Side-chain swaps in a nanobody against a bacterial acyl-CoA thioesterase

Target, the thioesterase (possibly one domain of it): MAGSVETYRGVAYPWLCDSMGHMNTQFYAMLFDGAGFHFLAMIAPYSELAPRRLGWADVRQTTEYKHEVRGGSLLVITTRLLKVGTSSVTYLHEMRNAESGVLHSTSELVTVLFDLDARKAAPLDAAARARASTLLA

Starting nanobody: QVQLQESGGGLVQAGGSLRLSCAASGYRVDTWTNGWYRQAPGKEREFVAAIRTDGATNYADSVKGRFTISRDNAKNTVYLQMNSLKPEDTAVYYCAAIDFRSGGKLYWGQGTQVTVSS

Co-folded model of the target and the binder:
Amino acid sequence: MAGSVETYRGVAYPWLCDSMGHMNTQFYAMLFDGAGFHFLAMIAPYSELAPRRLGWADVRQTTEYKHEVRGGSLLVITTRLLKVGTSSVTYLHEMRNAESGVLHSTSELVTVLFDLDARKAAPLDAAARARASTLLA
Amino acid sequence: QVQLQESGGGLVQAGGSLRLSCAASGYRVDTWTNGWYRQAPGKEREFVAAIRTDGATNYADSVKGRFTISRDNAKNTVYLQMNSLKPEDTAVYYCAAIDFRSGGKLYWGQGTQVTVSS
């Protein structure tokens, strides 16, 4: 899919699963969070943000659960950029079984660039906007 | 040392066509993301088109269907074919390159002027 990038690959280990052998929803959130870290770094690297006292702050997340993840499943998350605002980005994660291609879950996020000192949204700079433009779906 | 050199700009009548070239050195065009941006007088630089390492392309809405980005790996060159040109396409066009695996550093060319007369 155009603009989609791989942001996570891993295993649904047994200790992430409930007594029925299915991955708990809290660990879906953990994996999506990791995918988000990798994706947002492509737009504005943390090494560039930290000295400027800027950070990424999630504003909204909508997660849908399509098919349960069984223990031992091989997982891949791909991410695509849906929208670039003045201070925000909207992106979609899709978690799939790496072997079967079954779509397990989706998560759509709105995340803002945040000024830690002023405690408000900060605009994306020219470099971040240029990187984001090449990633738009 | 990464260098990008644009060529192919000039004056063209509305409805006409131009092909811009971006000769790259210091990296291979199929190993980084390459793009075209443009800047009209008094406006901010805006995205035009990109081609990613896997060959996937994306375009600004204002140019979809009229412009085509491509690359020639043997010549290490990126192209922008611009068809059905309009006066609002008048701008300095910049080639850009991004290595997302190495912190996303942006490299820019010097720019080439495109002027579309009515």
């Amino acid at each position: 899919m155009a603009g989609s990038v791989e942001t996570y690959r891993g295993v649904a280990y047994p200790w992430l699963c409930d007594s029925m052998g299915h991955m708990n929803t809290q660990f879906y959130a953990m994996l999506f969070d990791g995918a988000g870290f990798h994706f947002l770094a492509m737009i504005a690297p943390y090494s560039e943000l930290a000295p400027r006292r800027l950070g990424w702050a999630d504003v909204r997340q909508t997660t849908e659960y399509k098919h349960e993840v069984r223990g031992g499943s091989l997982l891949v998350i791909t991410t695509r950029l849906l929208k670039v605002g003045t201070s925000s980005v909207t992106y979609l994660h899709e978690m799939r079984n790496a072997e079967s291609g079954v779509l397990h879950s989706t998560s759509e996020l709105v995340t803002v660039l945040f000024d830690l000192d002023a405690r408000k949204a900060a605009p994306l700079d020219a470099a971040a906007r240029a990187r984001a433009s090449t990633l738009l779906a | 040392q990464v260098q990008l050199q644009e060529s192919g700009g000039g004056l063209v009548q509305a409805g006409g066509s131009l092909r811009l070239s971006c000769a790259a050195s210091g990296y291979r065009v199929d190993t980084w993301t390459n793009g075209w941006y443009r800047q009209a007088p008094g406006k901010e630089r805006e995205f035009v088109a990109a081609i990613r390492t896997d060959g996937a392309t994306n375009y600004a809405d204002s140019v979809k269907g009229r412009f085509t980005i491509s690359r020639d790996n043997a010549k290490n060159t990126v192209y922008l074919q611009m068809n059905s040109l309009k006066p609002e396409d008048t701008a300095v066009y910049y080639c850009a390159a991004i290595d997302f695996r190495s912190g996303g550093k942006l490299y820019w060319g010097q720019g080439t002027q495109v002027t579309v007369s009515s």

The site is mainly the target's C-terminal helix, from Ala127 to Leu135, along with Met42 in another helix and Gly3 near the N-terminus. In the starting design, the nanobody's Thr33, Phe47, Ala50 and Asn58 gather around target Thr134, while its Tyr37 hydrogen-bonds to the backbone of target Ala130. CDR3 meets target Met42, Ala127, Ala130, Arg131 and Leu135, and Arg52 in CDR2 reaches over to target Gly3.

Nothing here is measured: the structures are predicted, and every effect on binding is a computational judgment of the modelled interface. Numbering runs sequentially along each chain, with no antibody scheme. All swaps are in the nanobody, and each mutant is built on and compared with the best design so far.

Mutant 1. Asn58Phe is predicted to diminish binding sharply. In CDR2, Asn58 hydrogen-bonds to the backbone of target Ser133 and rests against Thr134. With phenylalanine there, the complex cannot be modelled reliably, so there are no new contacts to read. A rigid aromatic ring may simply be too large for a spot this close to the helix.

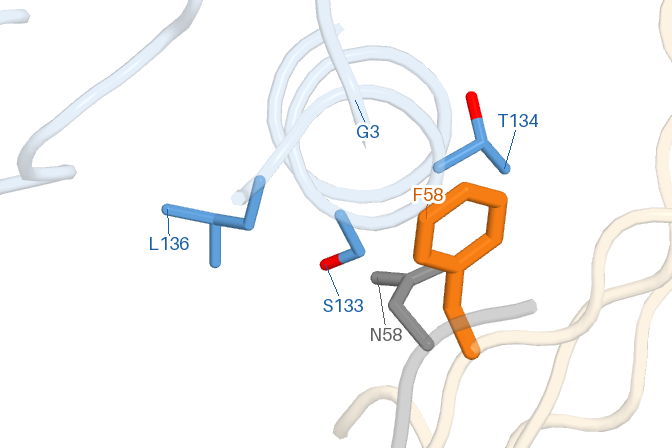
Asn58Phe is shown beside target Gly3, Ser133, Thr134 and Leu136, with the old side chain in gray, the new one in orange and the target's residues in blue. In every panel, a dashed line is a polar contact in that particular model; some don't hold up in repeat predictions, and the text doesn't count them.

Mutant 2. With Ala50Pro/Phe100Glu, predicted binding falls steeply. Ala50 in CDR2 sits against target Thr134, and Phe100 in CDR3 lies across target Met42, Arg131 and Leu135. The mutant has no trustworthy placement on the target. Proline could distort the strand leading into CDR2, and glutamate brings a charge to a largely greasy patch, so either swap could be responsible.

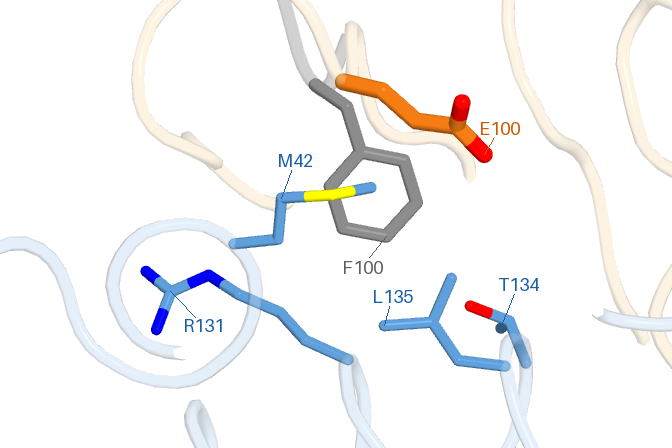
Phe100Glu is laid onto the earlier design's pose, with target Met42, Arg131, Thr134 and Leu135.

Mutant 3. Arg52Tyr/Phe100Gly is also predicted to diminish binding greatly. Nanobody Arg52 touches target Gly3 and hydrogen-bonds to its backbone, a job that suits a long, flexible hydrogen-bond donor. Tyrosine is stiffer and uncharged, while glycine at 100 leaves no side chain to cover target Met42 and Leu135. No dependable complex emerges, and the two effects cannot be separated.

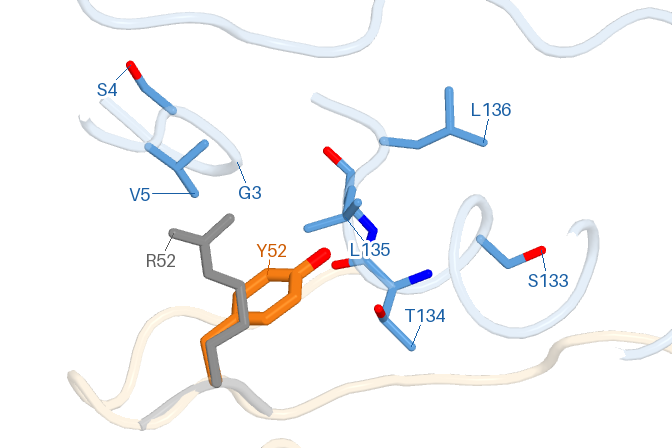
Arg52Tyr is overlaid on the earlier pose near target Gly3, Ser4, Val5 and Ser133 through Leu136.

Mutant 4. Ile98Val is predicted to diminish binding. Ile98 in CDR3 leans on target Arg131, and valine, one carbon shorter, only grazes it. Nanobody Leu106 picks up contact with Arg131, but Phe47 loses its contact with target Thr134. The extra reach of isoleucine seems to help seat the helix, even though both side chains are branched and hydrophobic.

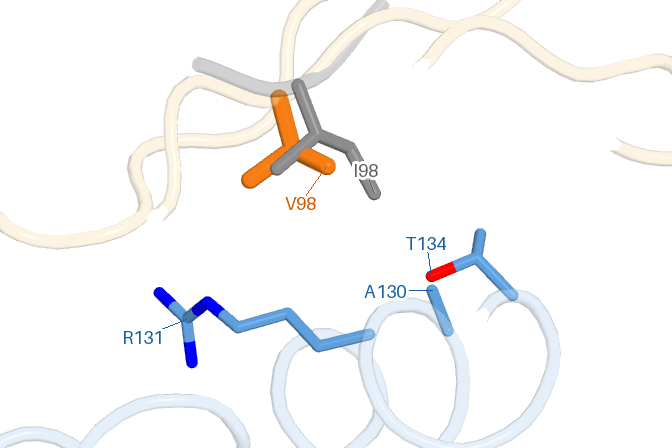
Ile98Val is shown with target Ala130, Arg131 and Thr134.

Mutant 5. For Arg52Lys/Gly103Pro, the prediction is a large loss of binding. Lysine keeps the charge at 52 but lacks the broad guanidinium group of the arginine that bonds to target Gly3. Gly103 in CDR3 only brushes target Pro45, Glu48 and Arg131, though proline there could force the loop into another shape. The mutant's position on the target is too uncertain to test either idea.

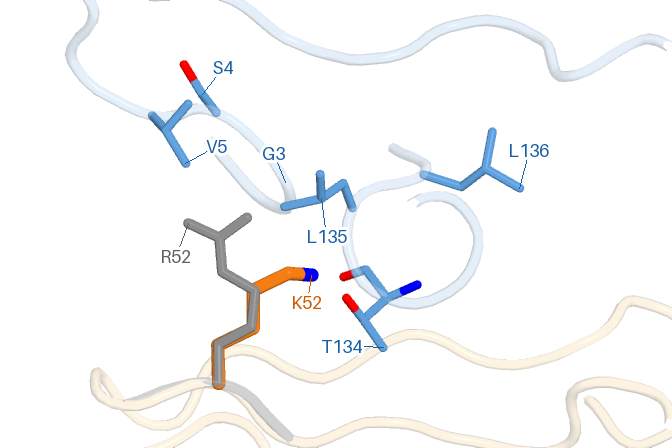
Arg52Lys is placed on the earlier pose, among target Gly3, Ser4, Val5, Thr134, Leu135 and Leu136.

Mutant 6. Asn58Trp/Phe100Ser is expected to diminish binding severely. Position 58, next to target Ser133 and Thr134, receives an even larger ring than in mutant 1. Position 100 trades its ring for a small polar group that could hardly span target Met42, Arg131 and Leu135. Both are plausible liabilities, and again no convincing binding mode appears.

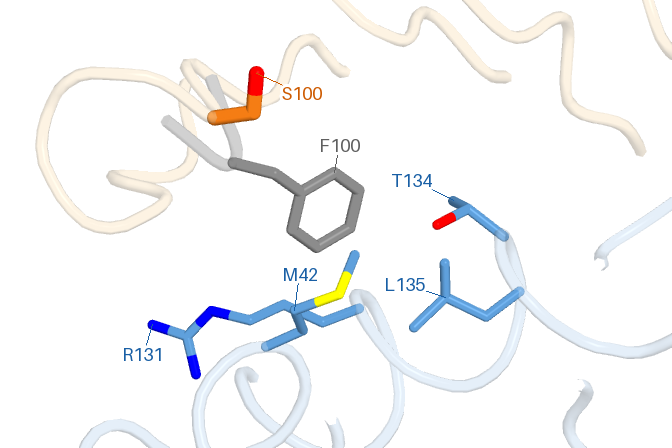
Phe100Ser is superimposed on the earlier pose, facing target Met42, Arg131, Thr134 and Leu135.

Mutant 7. Trp32Phe/Asn58Val is predicted to boost binding. Position 32 in CDR1 has no lasting contact with the target as either residue. Val58 gives up the hydrogen bond to target Ser133 and only lightly touches Ser133, Thr134 and Leu136. That bond is evidently dispensable here, which suggests that bulk was the trouble in mutant 1.
In this design, nanobody Arg52 hydrogen-bonds to the backbone of target Thr134 and Leu136 while still touching Gly3. The contacts at the swapped positions do not explain the gain, and neither swap can claim it alone. Both are carried forward in the new best design so far.

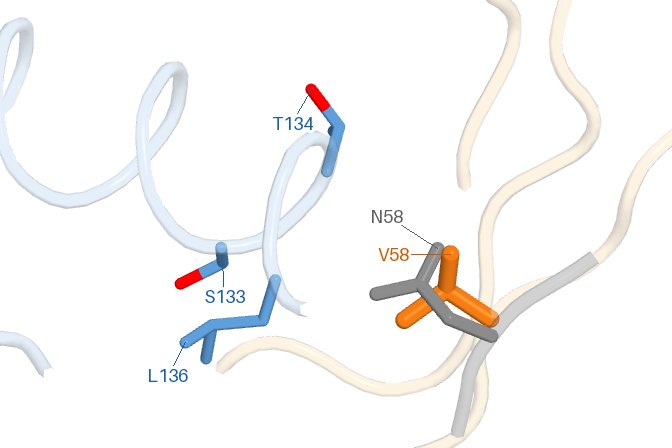
Asn58Val is shown next to target Ser133, Thr134 and Leu136.

Mutant 8. Thr33Asn/Gly103Phe is predicted to diminish binding by a wide margin. On paper it looks attractive: Asn33 in CDR1 keeps threonine's contact with target Thr134 and adds a hydrogen bond to it. Phe103 settles against target Pro45, which glycine only skimmed, and nanobody Ile98 gains contact with Thr134. These contacts do not account for the loss. One possibility is that CDR3 needs the backbone freedom of glycine at 103.

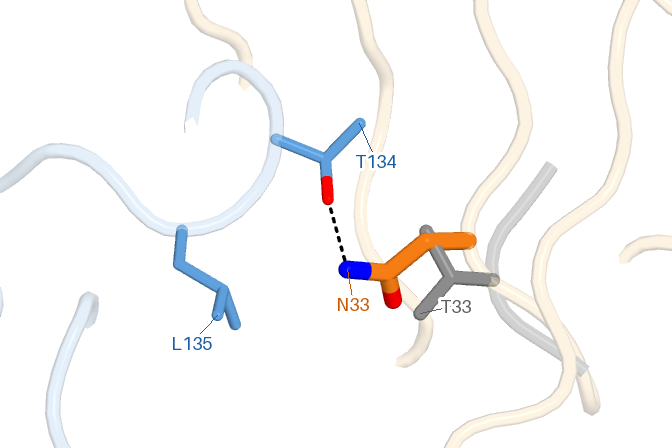
Thr33Asn is shown with target Thr134 and Leu135.

Mutant 9. Predicted binding drops heavily with Arg52Trp/Phe100Asp. Tryptophan is unlikely to reproduce the bonds that Arg52 makes to the backbone of target Thr134 and Leu136. Aspartate at 100 might seem a partner for target Arg131, but it is short and charged where Met42 and Leu135 offer hydrophobic surface. The complex cannot be placed with any certainty, so both explanations remain inferences.

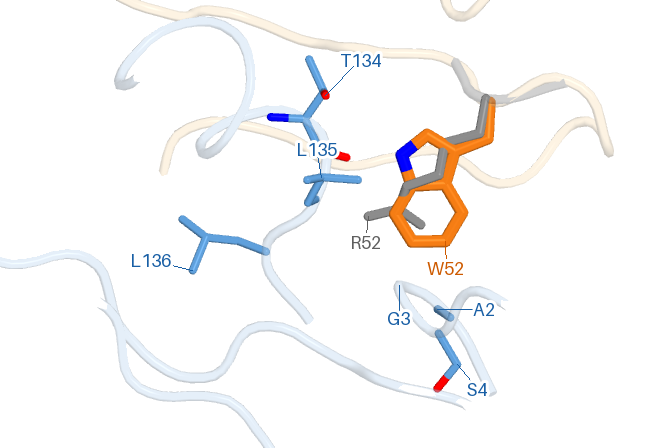
Arg52Trp is laid over the earlier pose, with target Ala2, Gly3, Ser4, Thr134, Leu135 and Leu136.

Mutant 10. Phe100Pro/Leu106Pro is predicted to diminish binding strongly. Pro100 keeps just a glancing touch on target Met42, losing the ring's contacts with Arg131 and Leu135. Pro106 still meets target Ala127 but no longer Ala130, as leucine did. A new backbone hydrogen bond from nanobody Gly103 to target Arg131 does not compensate. The likely cost is lost hydrophobic cover, perhaps with strain from two prolines in CDR3.

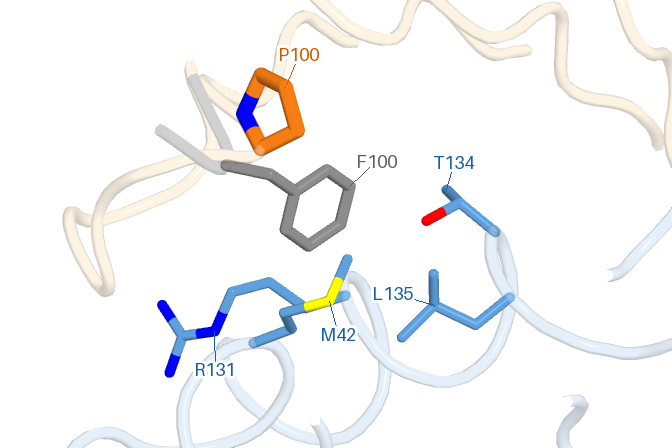
Phe100Pro is shown against target Met42, Arg131, Thr134 and Leu135.

Mutant 11. Arg52Lys, this time alone, is predicted to diminish binding. Lysine loses the hydrogen bonds to the backbone of target Thr134 and Leu136 and makes only faint contact with Gly3 and Thr134. Nanobody Leu106 also slips off target Ala130. Positive charge is therefore not enough. The end of a helix exposes backbone carbonyls, and arginine's flat guanidinium is probably better at bridging them than lysine's single amine.

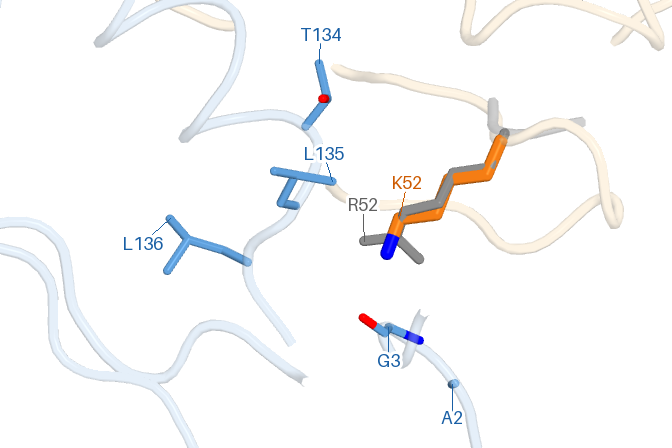
Arg52Lys is shown among target Ala2, Gly3, Thr134, Leu135 and Leu136.

Mutant 12. Gly104Ala/Leu106Ile is predicted to boost binding. Ala104 in CDR3 retains glycine's backbone hydrogen bond to target Arg131 and now also nestles against Met42 and Arg131. Ile106 stays on target Ala127 and trades Ala130 for Arg131. Nanobody Arg52 also touches target Leu135 in this design.
Arginine has a long hydrocarbon stem, and surrounding that of Arg131 with compact nonpolar groups is a reasonable explanation, though the share of each swap is unknown. Both stay, and this becomes the best design so far.

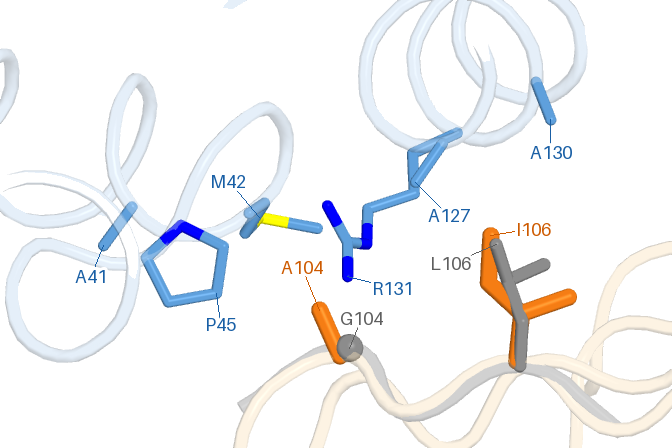
Gly104Ala and Leu106Ile are shown with target Ala41, Met42, Pro45, Ala127, Ala130 and Arg131.

Mutant 13. Ala104Asp brings a large predicted loss of binding. The backbone hydrogen bond to target Arg131 survives, as does contact with that residue, but the side chain leaves Met42 for Pro45. Nanobody Arg52 also loses touch with target Leu135. No salt bridge to Arg131 is seen, so the carboxylate probably pays for shedding water and gets little in return. This spot appears to suit a small, uncharged residue.

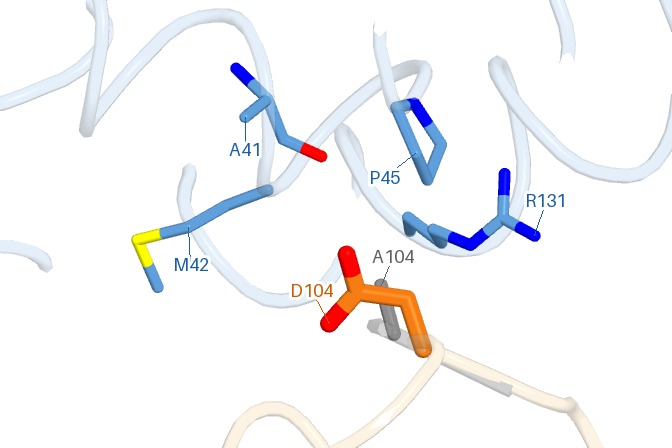
Ala104Asp is shown beside target Ala41, Met42, Pro45 and Arg131.

Mutant 14. Ile98Arg/Ala104Pro is predicted to diminish binding drastically. Both original residues lie against target Arg131. Arginine at 98 would bring like charges together, and proline at 104 has no backbone NH and restricts the loop just where it hydrogen-bonds to Arg131. With no reliable model of the complex, either could be the cause.

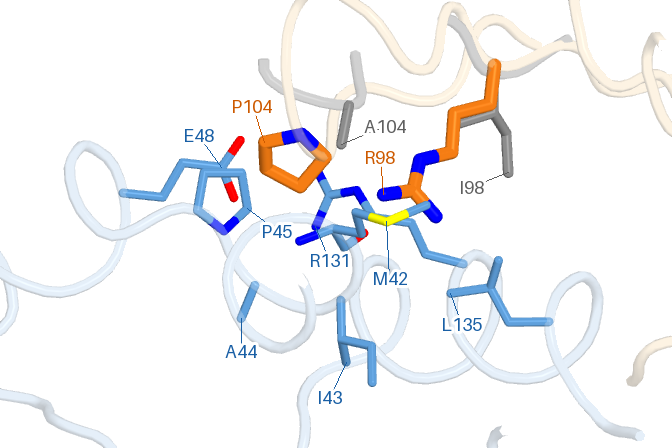
Ile98Arg and Ala104Pro are overlaid on the earlier pose, near target Met42 through Pro45, Glu48, Arg131 and Leu135.

Mutant 15. Arg52Tyr/Phe100Ala leaves predicted binding far weaker. It removes the arginine that bonds to the backbone of target Thr134 and Leu136, and it leaves only a methyl group to face Met42, Arg131 and Leu135. As in mutant 3, the nanobody finds no credible placement. The swaps kept since then apparently cannot make up for changing both positions.

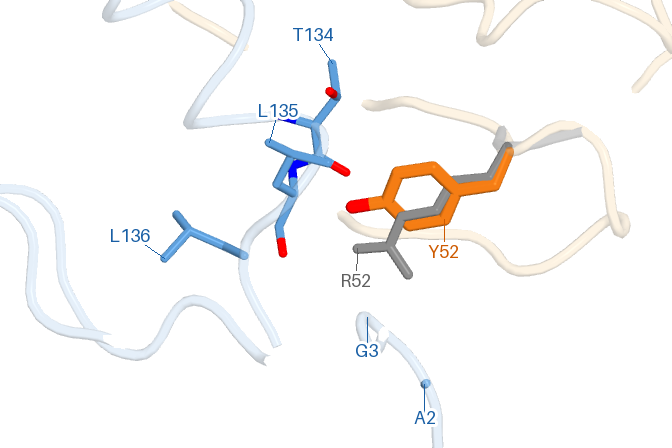
Arg52Tyr is set onto the earlier pose, with target Ala2, Gly3, Thr134, Leu135 and Leu136.

Mutant 16. Arg52Lys/Phe100Leu is predicted to diminish binding substantially, and the way it would sit on the target is unresolved. Both swaps are conservative, keeping the charge at 52 and the hydrophobicity at 100. Lysine alone cost less in mutant 11, which hints that leucine cannot match the ring's broad contact with target Met42, Arg131 and Leu135. That comparison is loose, because the two mutants have different parents.

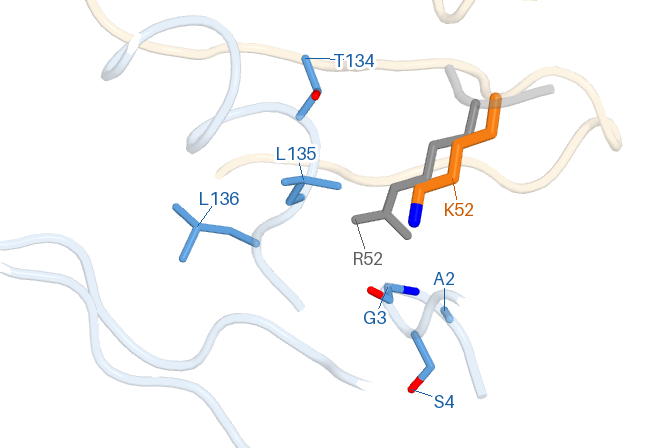
Arg52Lys is shown with target Ala2, Gly3, Ser4, Thr134, Leu135 and Leu136.

Mutant 17. Ala56Ser is predicted to boost binding. Ala56 in CDR2 has no consistent target contact, and serine just grazes target Gly3. Elsewhere, nanobody Val58 now sits firmly against target Thr134, while Arg52 loses its contact with Leu135. A hydroxyl is easy to accommodate at the rim of an interface and may adjust the loop a little, but the contacts offer only a partial explanation. Ser56 joins the best design so far.

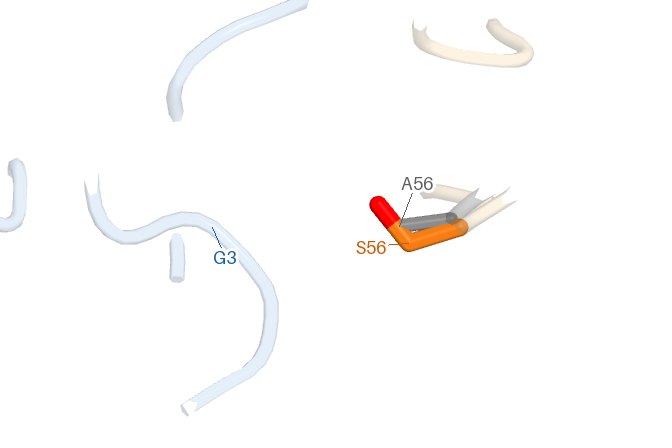
Ala56Ser is shown near target Gly3.

Mutant 18. With Ile106Thr, binding is predicted to diminish greatly. Isoleucine lies against target Ala127 and Arg131, whereas threonine loses Ala127 and hardly reaches Arg131. Both residues branch at the beta carbon, so branching alone is insufficient. The position seems to need the length and nonpolar surface that leucine and isoleucine provide.

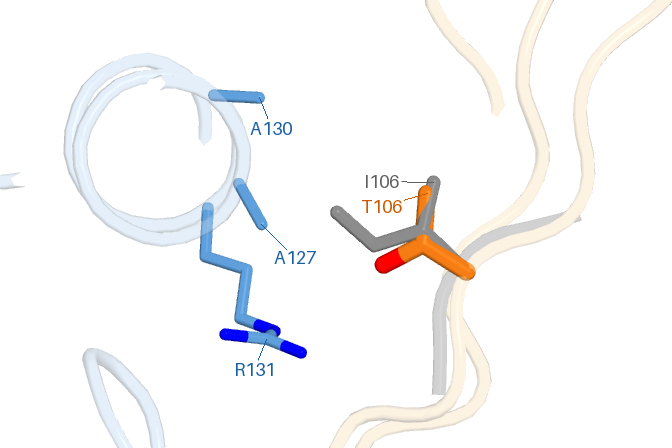
Ile106Thr is shown with target Ala127, Ala130 and Arg131.

The best design overall is mutant 17, carrying Trp32Phe/Ala56Ser/Asn58Val/Gly104Ala/Leu106Ile. It is predicted to bind far better than the starting nanobody, and its interface is modelled with confidence.

Final sequence: QVQLQESGGGLVQAGGSLRLSCAASGYRVDTFTNGWYRQAPGKEREFVAAIRTDGSTVYADSVKGRFTISRDNAKNTVYLQMNSLKPEDTAVYYCAAIDFRSGAKIYWGQGTQVTVSS

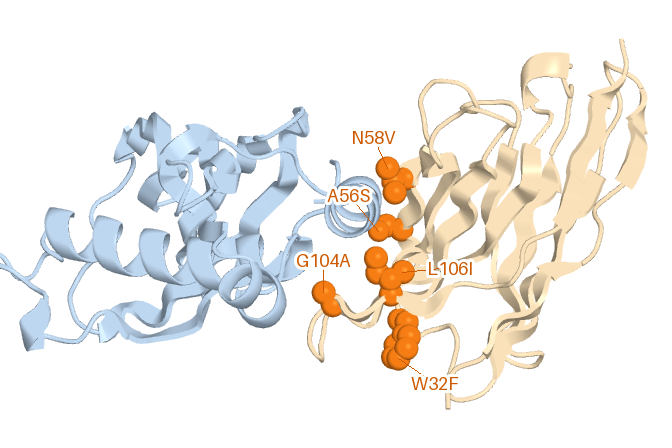
The whole final complex is shown with the target in pale blue, the nanobody in pale orange and the side chains that differ from the start as orange spheres.

For this target, the predictions favor a close, mostly nonpolar fit along the C-terminal helix, with hydrogen bonds directed at its backbone. Around target Arg131, they favor isoleucine at nanobody positions 98 and 106, alanine at 104 with its backbone hydrogen bond, and phenylalanine at 100 reaching Met42 and Leu135. Every replacement of Phe100 fares badly, although each comes with a second swap.

At the end of the helix, the predictions favor arginine at 52, bonded to the backbone of target Thr134 and Leu136. Nanobody Thr33, Phe47, Ala50 and a compact Val58 surround target Thr134, with Ser56 at the rim near target Gly3. Framework Tyr37 and Trp108 meet target Ala130, though neither they nor Phe47 are tested by a swap.

The predictions argue against a large ring at 58, lysine at 52, shorter side chains at 98 or 106, and aspartate at 104, despite the nearby target arginine. Prolines in the contact loops and replacements of Gly103 also look risky, on evidence from paired swaps only.